A nanobody against a snake prostaglandin-H2 D-isomerase-like protein

The surface covered by this nanobody runs across several strands of the target, taking in a short helical stretch, neighbouring loops and the C-terminal tail. The target is a prostaglandin-H2 D-isomerase-like protein from colubroid snakes. Every structure and outcome described here is a model's prediction, and none is an experimental result.

Target sequence: MKSLLIALGLALCCLAQVEWEEVTTASDKHLGSWVNVAAACDSPDALEQIRHMSAFVAVLSKPREDVFSILAFVPMPDGCKKVTYQFRKGEDGKYHSHCDDTTVTVESLKALGESIMSIIKYDDFRTAILHSRTVTQDPEIIEKFKEECKRLGYSKDQIVVLNPTVKCQEE

Starting nanobody: QVQLVESGGALVQPGGSLRLSCAASGFTLKHYDNRWYRQAPGKEREWVAGMYSFENYISYEDSVKGRFTISRDDARNTVYLQMNSLKPEDTAVYYCNVVNLYQYWGQGTQVTVSS

The predicted pose of the binder on its target:
Amino acid sequence: MKSLLIALGLALCCLAQVEWEEVTTASDKHLGSWVNVAAACDSPDALEQIRHMSAFVAVLSKPREDVFSILAFVPMPDGCKKVTYQFRKGEDGKYHSHCDDTTVTVESLKALGESIMSIIKYDDFRTAILHSRTVTQDPEIIEKFKEECKRLGYSKDQIVVLNPTVKCQEE
Amino acid sequence: QVQLVESGGALVQPGGSLRLSCAASGFTLKHYDNRWYRQAPGKEREWVAGMYSFENYISYEDSVKGRFTISRDDARNTVYLQMNSLKPEDTAVYYCNVVNLYQYWGQGTQVTVSS
């Protein structure tokens, strides 16, 4: 259960720009395939589950102006799972999805070049996720992600660079 | 070896039309997101259009919507950008971009719209 919810959080993605700059408006330029390559998590249980996780693909689409959809190909111990969730803009101006008994909220999106960092709030923990267009990640971008995570209050042992071997793909 | 080669850029008068091509080798385009970007002198590269491998979703930047059309010929493994009603503001180098686990760019083709 927690592994799937964490995988959903790792599947979330939206936007790209130069320097870690706050992104206030979703744009169609961010649609399509993303690879989740690093994460930070402030839940010990959730962190333990992501520590050895492989990088994986998430596909962002926008079926309607106020809804975006994430299709993720999640590496689970018993095989690959194809998971789809929809996020709808709430009255607070943020996007929410309801997963089982958990509400998942996109708290903020930040962009640096072609990379995006998302801050995702669950009921009782928060994750930061680095999204890249490629599984081969620039070490400078990884270091910038780690620096921003530390600024946001994550300790170095709460930050994980995912295994760069992608196990799950469509087809 | 993956390769993307754009062609079709030219000098054209306002109101005219061009079709850009991006031929791919080393992979099958329909399994990738296919996108067009452009970069005008002194500006950052900007997204123009995308054709996404899942659900055959197609989207355009607002300023080109209704004038530009992205399409793909699977037999030729080539993606196109049909550009109609061209404006001087469309002057740029146009780049083909594909994404699936890895991101690849073509070298670009110059489009110039002037009288």

Residues are numbered sequentially along each chain, without an antibody numbering scheme. At the start, the binder's CDR1 meets target Gly32 and Ser33, CDR2 lies over Asp28, Leu31, Val59 and Leu71, and CDR3 reaches Arg133, Val135 and Val166. Each design mutates the running best, initially this nanobody.

The Asp33Tyr + Asn100Tyr + Leu101Ser variant, set against the running best, is predicted to be a far weaker binder. No reliable pose emerges. Binder Asp33 normally hydrogen-bonds to target Ser33, Asn100 only grazes Gln169, and Leu101 packs against Val57, Val166 and Gln169. Losing either the carboxylate or the hydrophobic side chain could be responsible.

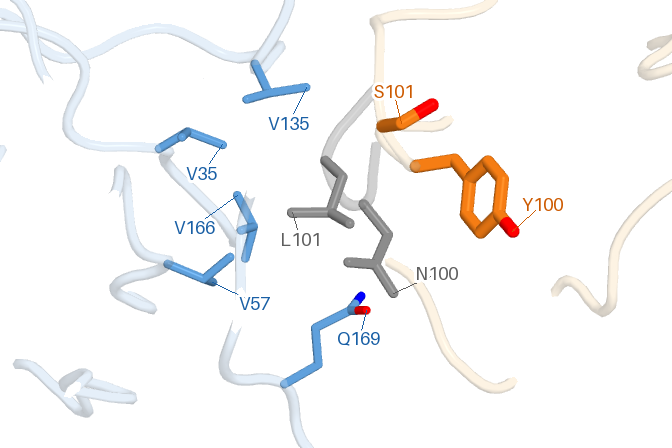
Leu101Ser and Asn100Tyr laid onto the earlier pose near target Val57, Val166 and Gln169, with old side chains gray, new ones orange and target residues blue. The close-ups each come from a single predicted structure, whose polar contacts are dashed; the text follows the consensus of the predictions, so the two can differ.

What is modeled next is Ser53Arg + Val99Leu, and it appears to enhance binding. In CDR2, Ser53 has no lasting contact, whereas arginine hydrogen-bonds to target Ser33. In CDR3, the longer leucine keeps valine's packing on Arg133 and also reaches Ser33. Added reach may explain the gain, although binder Tyr52 and Ser59 lose hydrogen bonds to Asp28. Both mutations are carried forward.

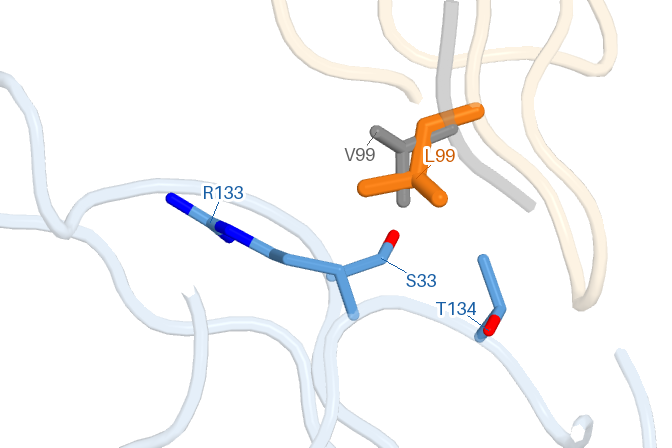
Val99Leu beside target Ser33, Arg133 and Thr134.

For Tyr52Phe + Arg53Gly + Tyr57His + Asn100Arg, predicted binding is lower. Phe52 preserves the packing on target Leu31 and Gly32, and Arg100 makes only glancing contacts. Gly53, however, gives up the bond to Ser33, while His57 loses both Leu31 and a hydrogen bond to the Lys62 backbone. These losses plausibly contribute, and the design is set aside.

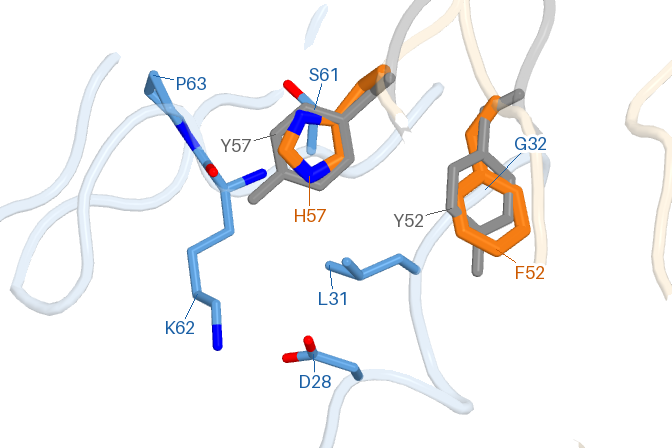
Tyr57His and Tyr52Phe near target Leu31, Gly32, Ser61 and Lys62.

The Asp33Gln + Phe54Arg + Tyr57Asp + Tyr102Leu variant is expected to bind far more weakly, and it has no dependable pose. Besides altering the partner of target Ser33, it puts charges in place of rings that cover Val59, Leu71, Phe73 and Leu31, and changes the side chain resting on Val135. No single cause can be separated.

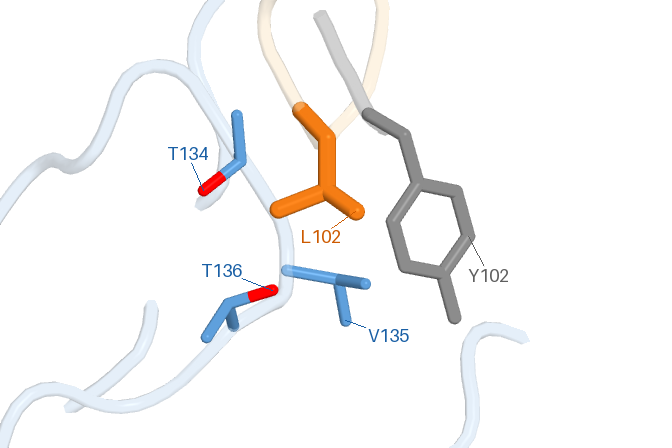
Tyr102Leu laid onto the earlier pose beside target Thr134, Val135 and Thr136.

Modeled alone, Asp33Thr appears to impair binding severely. Again the binder finds no settled pose. Aspartate in this CDR1 position hydrogen-bonds to both the backbone and the side chain of target Ser33. Threonine is polar too, but its shorter reach and lone hydroxyl probably cannot reproduce that arrangement.

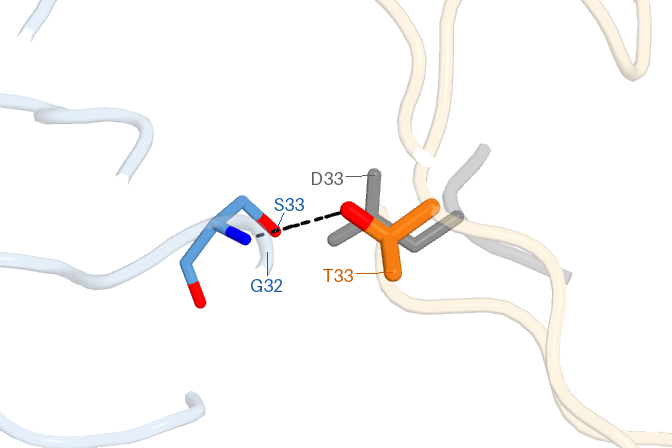
Asp33Thr beside target Gly32 and Ser33.

For Asp33Ser + Tyr102Phe, computed binding is much lower, with no trustworthy pose. Phenylalanine retains the ring that lies on target Val135, so suspicion falls on the loss of the binder's aspartate, as with threonine. The running best stands.

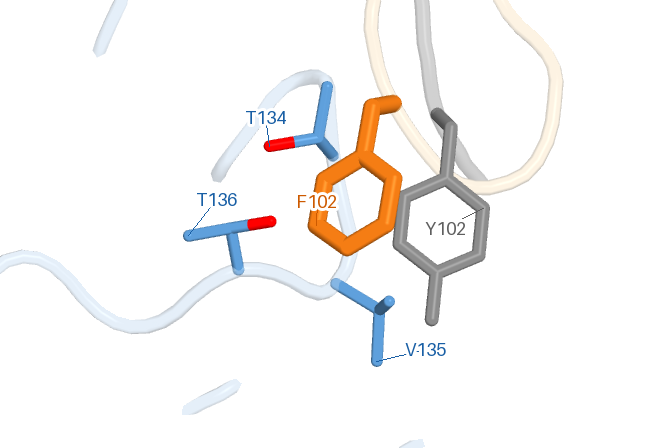
Tyr102Phe laid onto the earlier pose beside target Thr134, Val135 and Thr136.

The Leu29Phe + His31Ile + Tyr57Phe + Tyr102Glu variant is predicted to be a stronger binder than the running best. Neither CDR1 position touches the target consistently, before or after. Phe57 stays on target Leu31 but lets go of Ser61 and Lys62. Glu102 trades packing on Val135 for a hydrogen bond to Thr136, a natural partner for a carboxylate. That bond may help, though no mutation is isolated, and all four are kept.

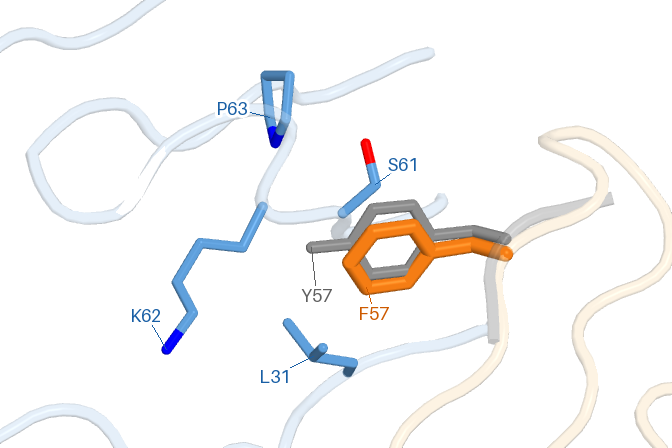
Tyr57Phe near target Leu31, Ser61 and Lys62.

The combination Tyr52Val + Phe54Leu + Asn100Arg + Glu102Asp appears in the model to impair binding. Val52 still meets target Leu31 and Gly32, but Leu54 no longer covers Val59 and Leu71, and the shorter Asp102 loses the bond to Thr136. Arg100 gains a hydrogen bond to Gln169 and a salt bridge to Glu170, apparently too little to compensate. None is retained.

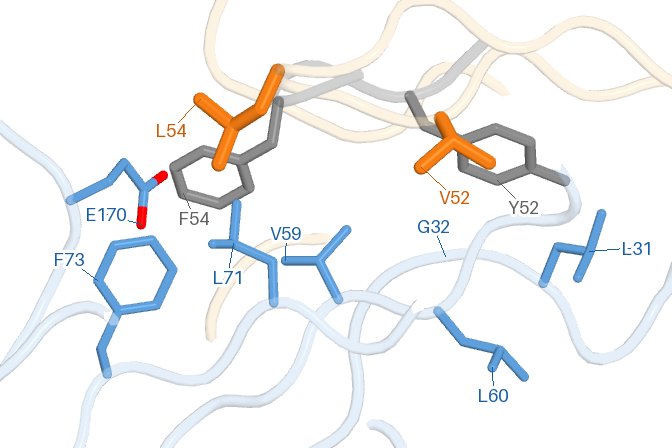
Phe54Leu and Tyr52Val among target Leu31, Gly32, Val59, Leu71 and Phe73.

For Asn34Asp, predicted binding is higher. Neither side chain at this CDR1 position has a persistent target contact, and binder Leu101 even loses its packing on Gln169. The contacts do not explain the gain, but the mutation joins the running best.

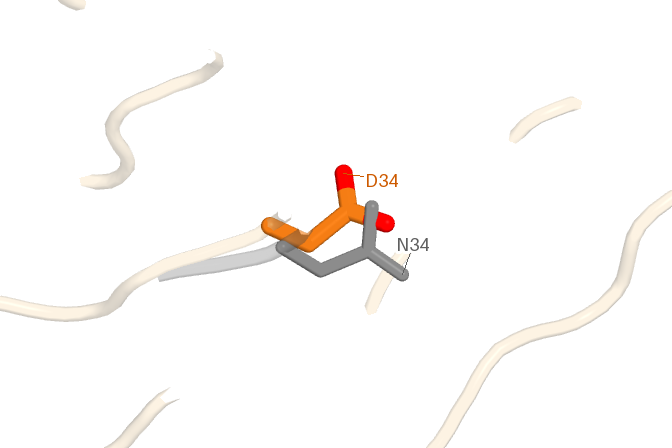
Asn34Asp, with no target residue close enough to be drawn.

The Phe29Ala + Phe54Trp + Phe57Asp variant is computed to be a weaker binder. Ala29 gives up only a light touch on target Gln169, and Trp54 adds Val59 to its contacts with Phe73 and Glu170. Asp57 abandons the packing on Leu31 and Ser61. A carboxylate is a poor cover for leucine, which may contribute, and the design is dropped.

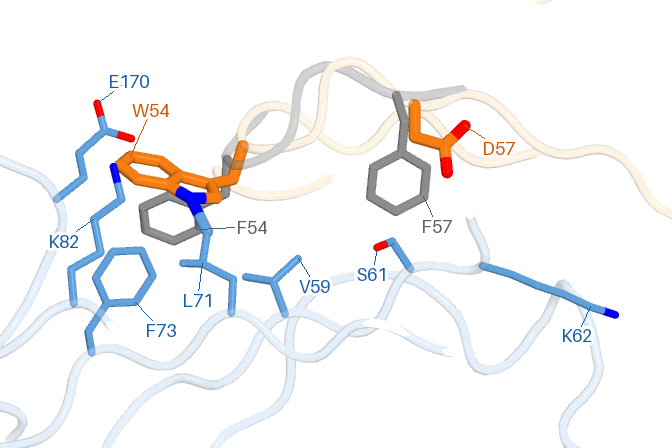
Phe54Trp and Phe57Asp near target Val59, Ser61, Phe73 and Glu170.

With Phe54Tyr + Phe57Pro + Leu99Lys + Leu101Lys, modeled binding appears severely impaired. No credible pose remains. In the earlier geometry, Lys99 would bring positive charge to target Arg133, Lys101 would face nonpolar Val166, and Pro57 would remove the aromatic ring from Leu31. Any of these could be costly, and the effect of the added hydroxyl at 54 is unknown.

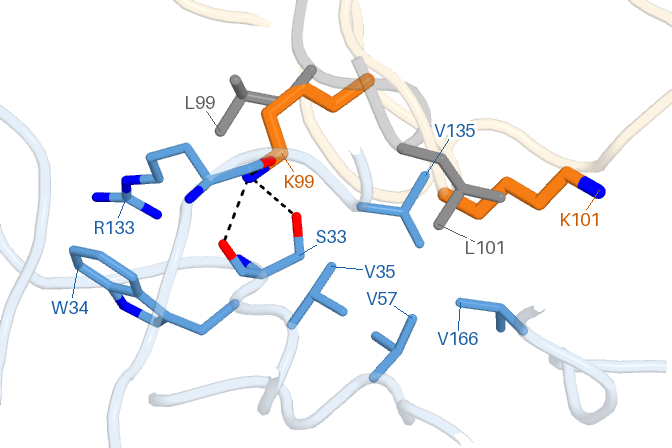
Leu101Lys and Leu99Lys near target Val57, Arg133, Val135 and Val166.

For Arg35Lys + Phe54Tyr + Phe57Ile + Leu99Pro, expected binding is far lower, and the pose is unresolved. Lys35 preserves a positive charge near target Arg133, while both CDR2 phenylalanines, which rest on Phe73 and Leu31, are altered. Proline replaces the leucine on Arg133 and may distort the CDR3 backbone. The running best is unchanged.

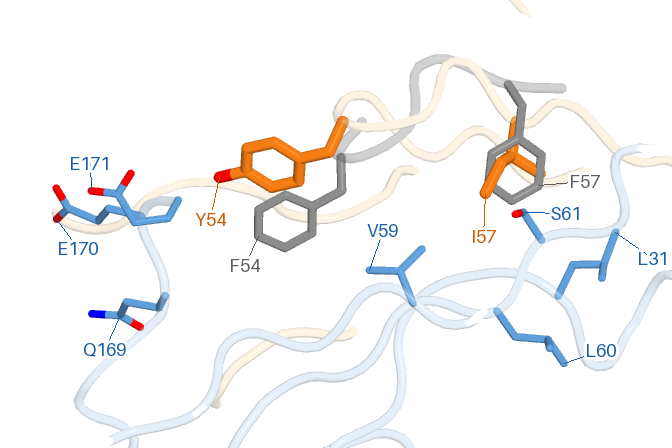
Phe54Tyr and Phe57Ile near target Leu31, Val59, Ser61 and Glu170.

The Tyr32Lys + Glu55Gly + Gln103Glu variant, set against the running best, is predicted to be a stronger binder. Binder position 32 remains free of steady contacts, and Glu103 loses glutamine's hydrogen bond to target Glu114. Gly55 vacates Val59 and Leu71, while binder Arg53 now packs on both and Ile31 reaches Val59. Removing a carboxylate from this nonpolar patch may let better-suited neighbours cover it. All three mutations go forward.

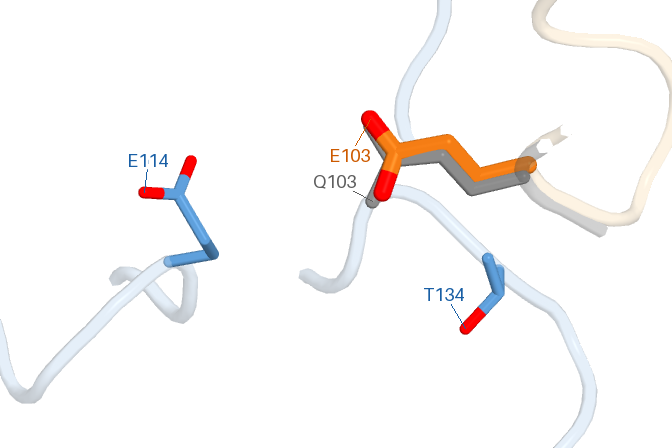
Gln103Glu near target Glu114 and Thr134.

What is modeled in this case is Lys30Arg + Tyr52Asn + Glu102Val, and it appears to impair binding greatly. The pose shifts. Arg30 loses lysine's packing and backbone hydrogen bond with target Gln169, Asn52 leaves Leu31 and Gly32, and Val102 cannot hydrogen-bond to Thr136 through its side chain. Binder Phe29 also comes away from Val57 and Val166. With all three CDRs disturbed, the cause may be shared, and the design is discarded.

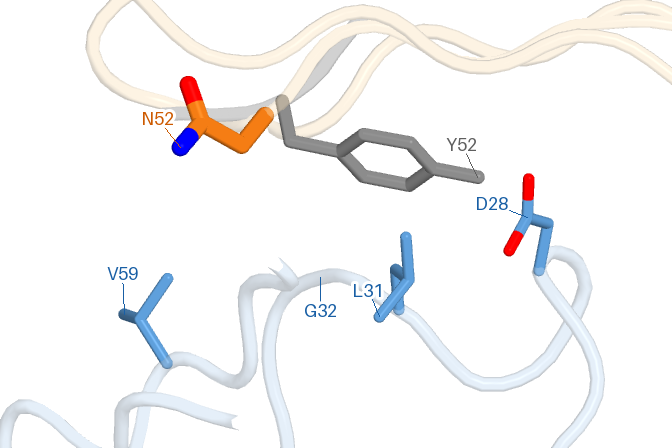
Tyr52Asn near target Asp28, Leu31, Gly32 and Val59.

For Lys30His + Arg53Phe + Glu102His, predicted binding is much lower. Phe53 packs on target Val59, Leu71 and Phe73 but forfeits arginine's salt bridge to Glu170. The histidines only brush the target, losing the hydrogen bonds to Gln169 and Thr136. Extra aromatic packing seems unable to replace these polar contacts, so the running best stays.

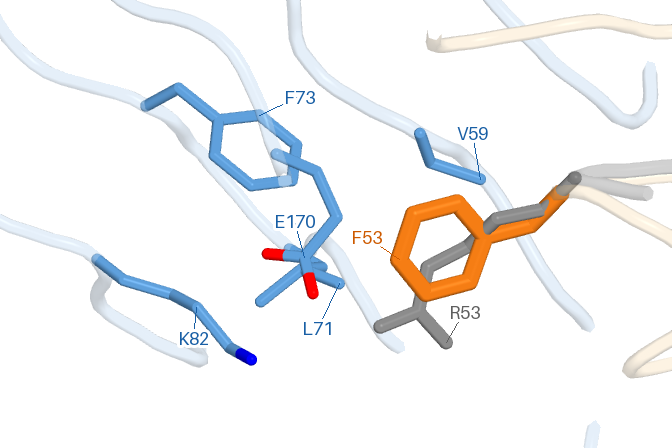
Arg53Phe among target Val59, Leu71, Phe73, Lys82 and Glu170.

The Ile31Leu + Arg53Lys + Ser59Ala variant is expected to be a weaker binder. Although the mutations look conservative, binder Leu31 loses isoleucine's contacts with target Val59, Phe73 and Glu170, Lys53 keeps none of arginine's, and Ala59 lacks the hydroxyl that bonds to Asp28. Binder Phe54 moves onto the vacated patch, apparently without making up the loss. These mutations are not kept.

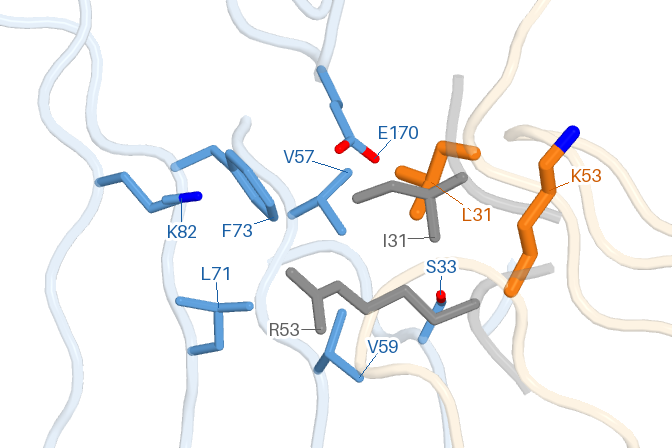
Ile31Leu and Arg53Lys near target Val59, Leu71, Phe73 and Glu170.

The best design overall carries Leu29Phe + His31Ile + Tyr32Lys + Asn34Asp + Ser53Arg + Glu55Gly + Tyr57Phe + Val99Leu + Tyr102Glu + Gln103Glu. It is predicted to bind far better than the starting nanobody, with a confidently modeled interface.

Final nanobody: QVQLVESGGALVQPGGSLRLSCAASGFTFKIKDDRWYRQAPGKEREWVAGMYRFGNFISYEDSVKGRFTISRDDARNTVYLQMNSLKPEDTAVYYCNVLNLEEYWGQGTQVTVSS

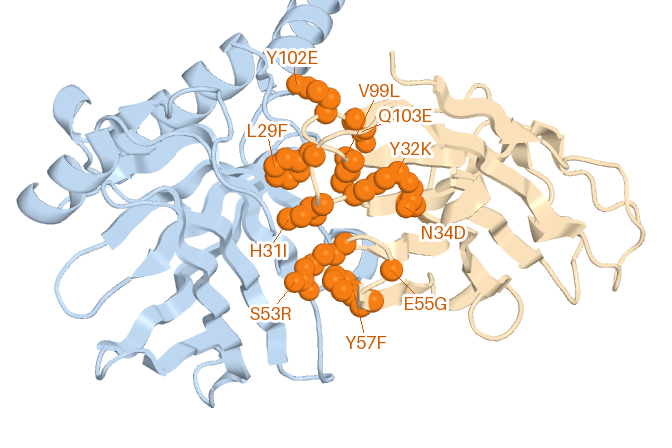
The whole final complex, with the target pale blue, the binder pale orange and side chains that differ from the start as orange spheres.

The predictions favor a binder that covers this target's nonpolar patches and secures them with well-placed polar groups. The clearest requirement is aspartate at binder position 33, paired with target Ser33, since every design replacing it loses its pose. Asp34 is also favored on its own, for reasons the contacts leave open.

The other preferences are inferred from combined mutations and modeled contacts. Binder Phe29 and Leu101 supply hydrophobic cover for target Val57 and Val166, Ile31 for Val59 and Phe73, and Leu99 for Arg133, while aromatic rings at 52 and 57 suit target Leu31. Binder Arg53 both packs on Val59 and Leu71 and pairs with Glu170, with a small residue at 55 seemingly leaving it room. Glu102 has the length to bond to Thr136, Ser59 offers a hydroxyl to Asp28, and Lys30 holds Gln169. Framework Trp47, never varied, rests on target Asp28 and Lys29.

The models argue against placing charges directly on the nonpolar patches, shortening polar side chains that reach a partner, and assuming that chemically similar residues are interchangeable.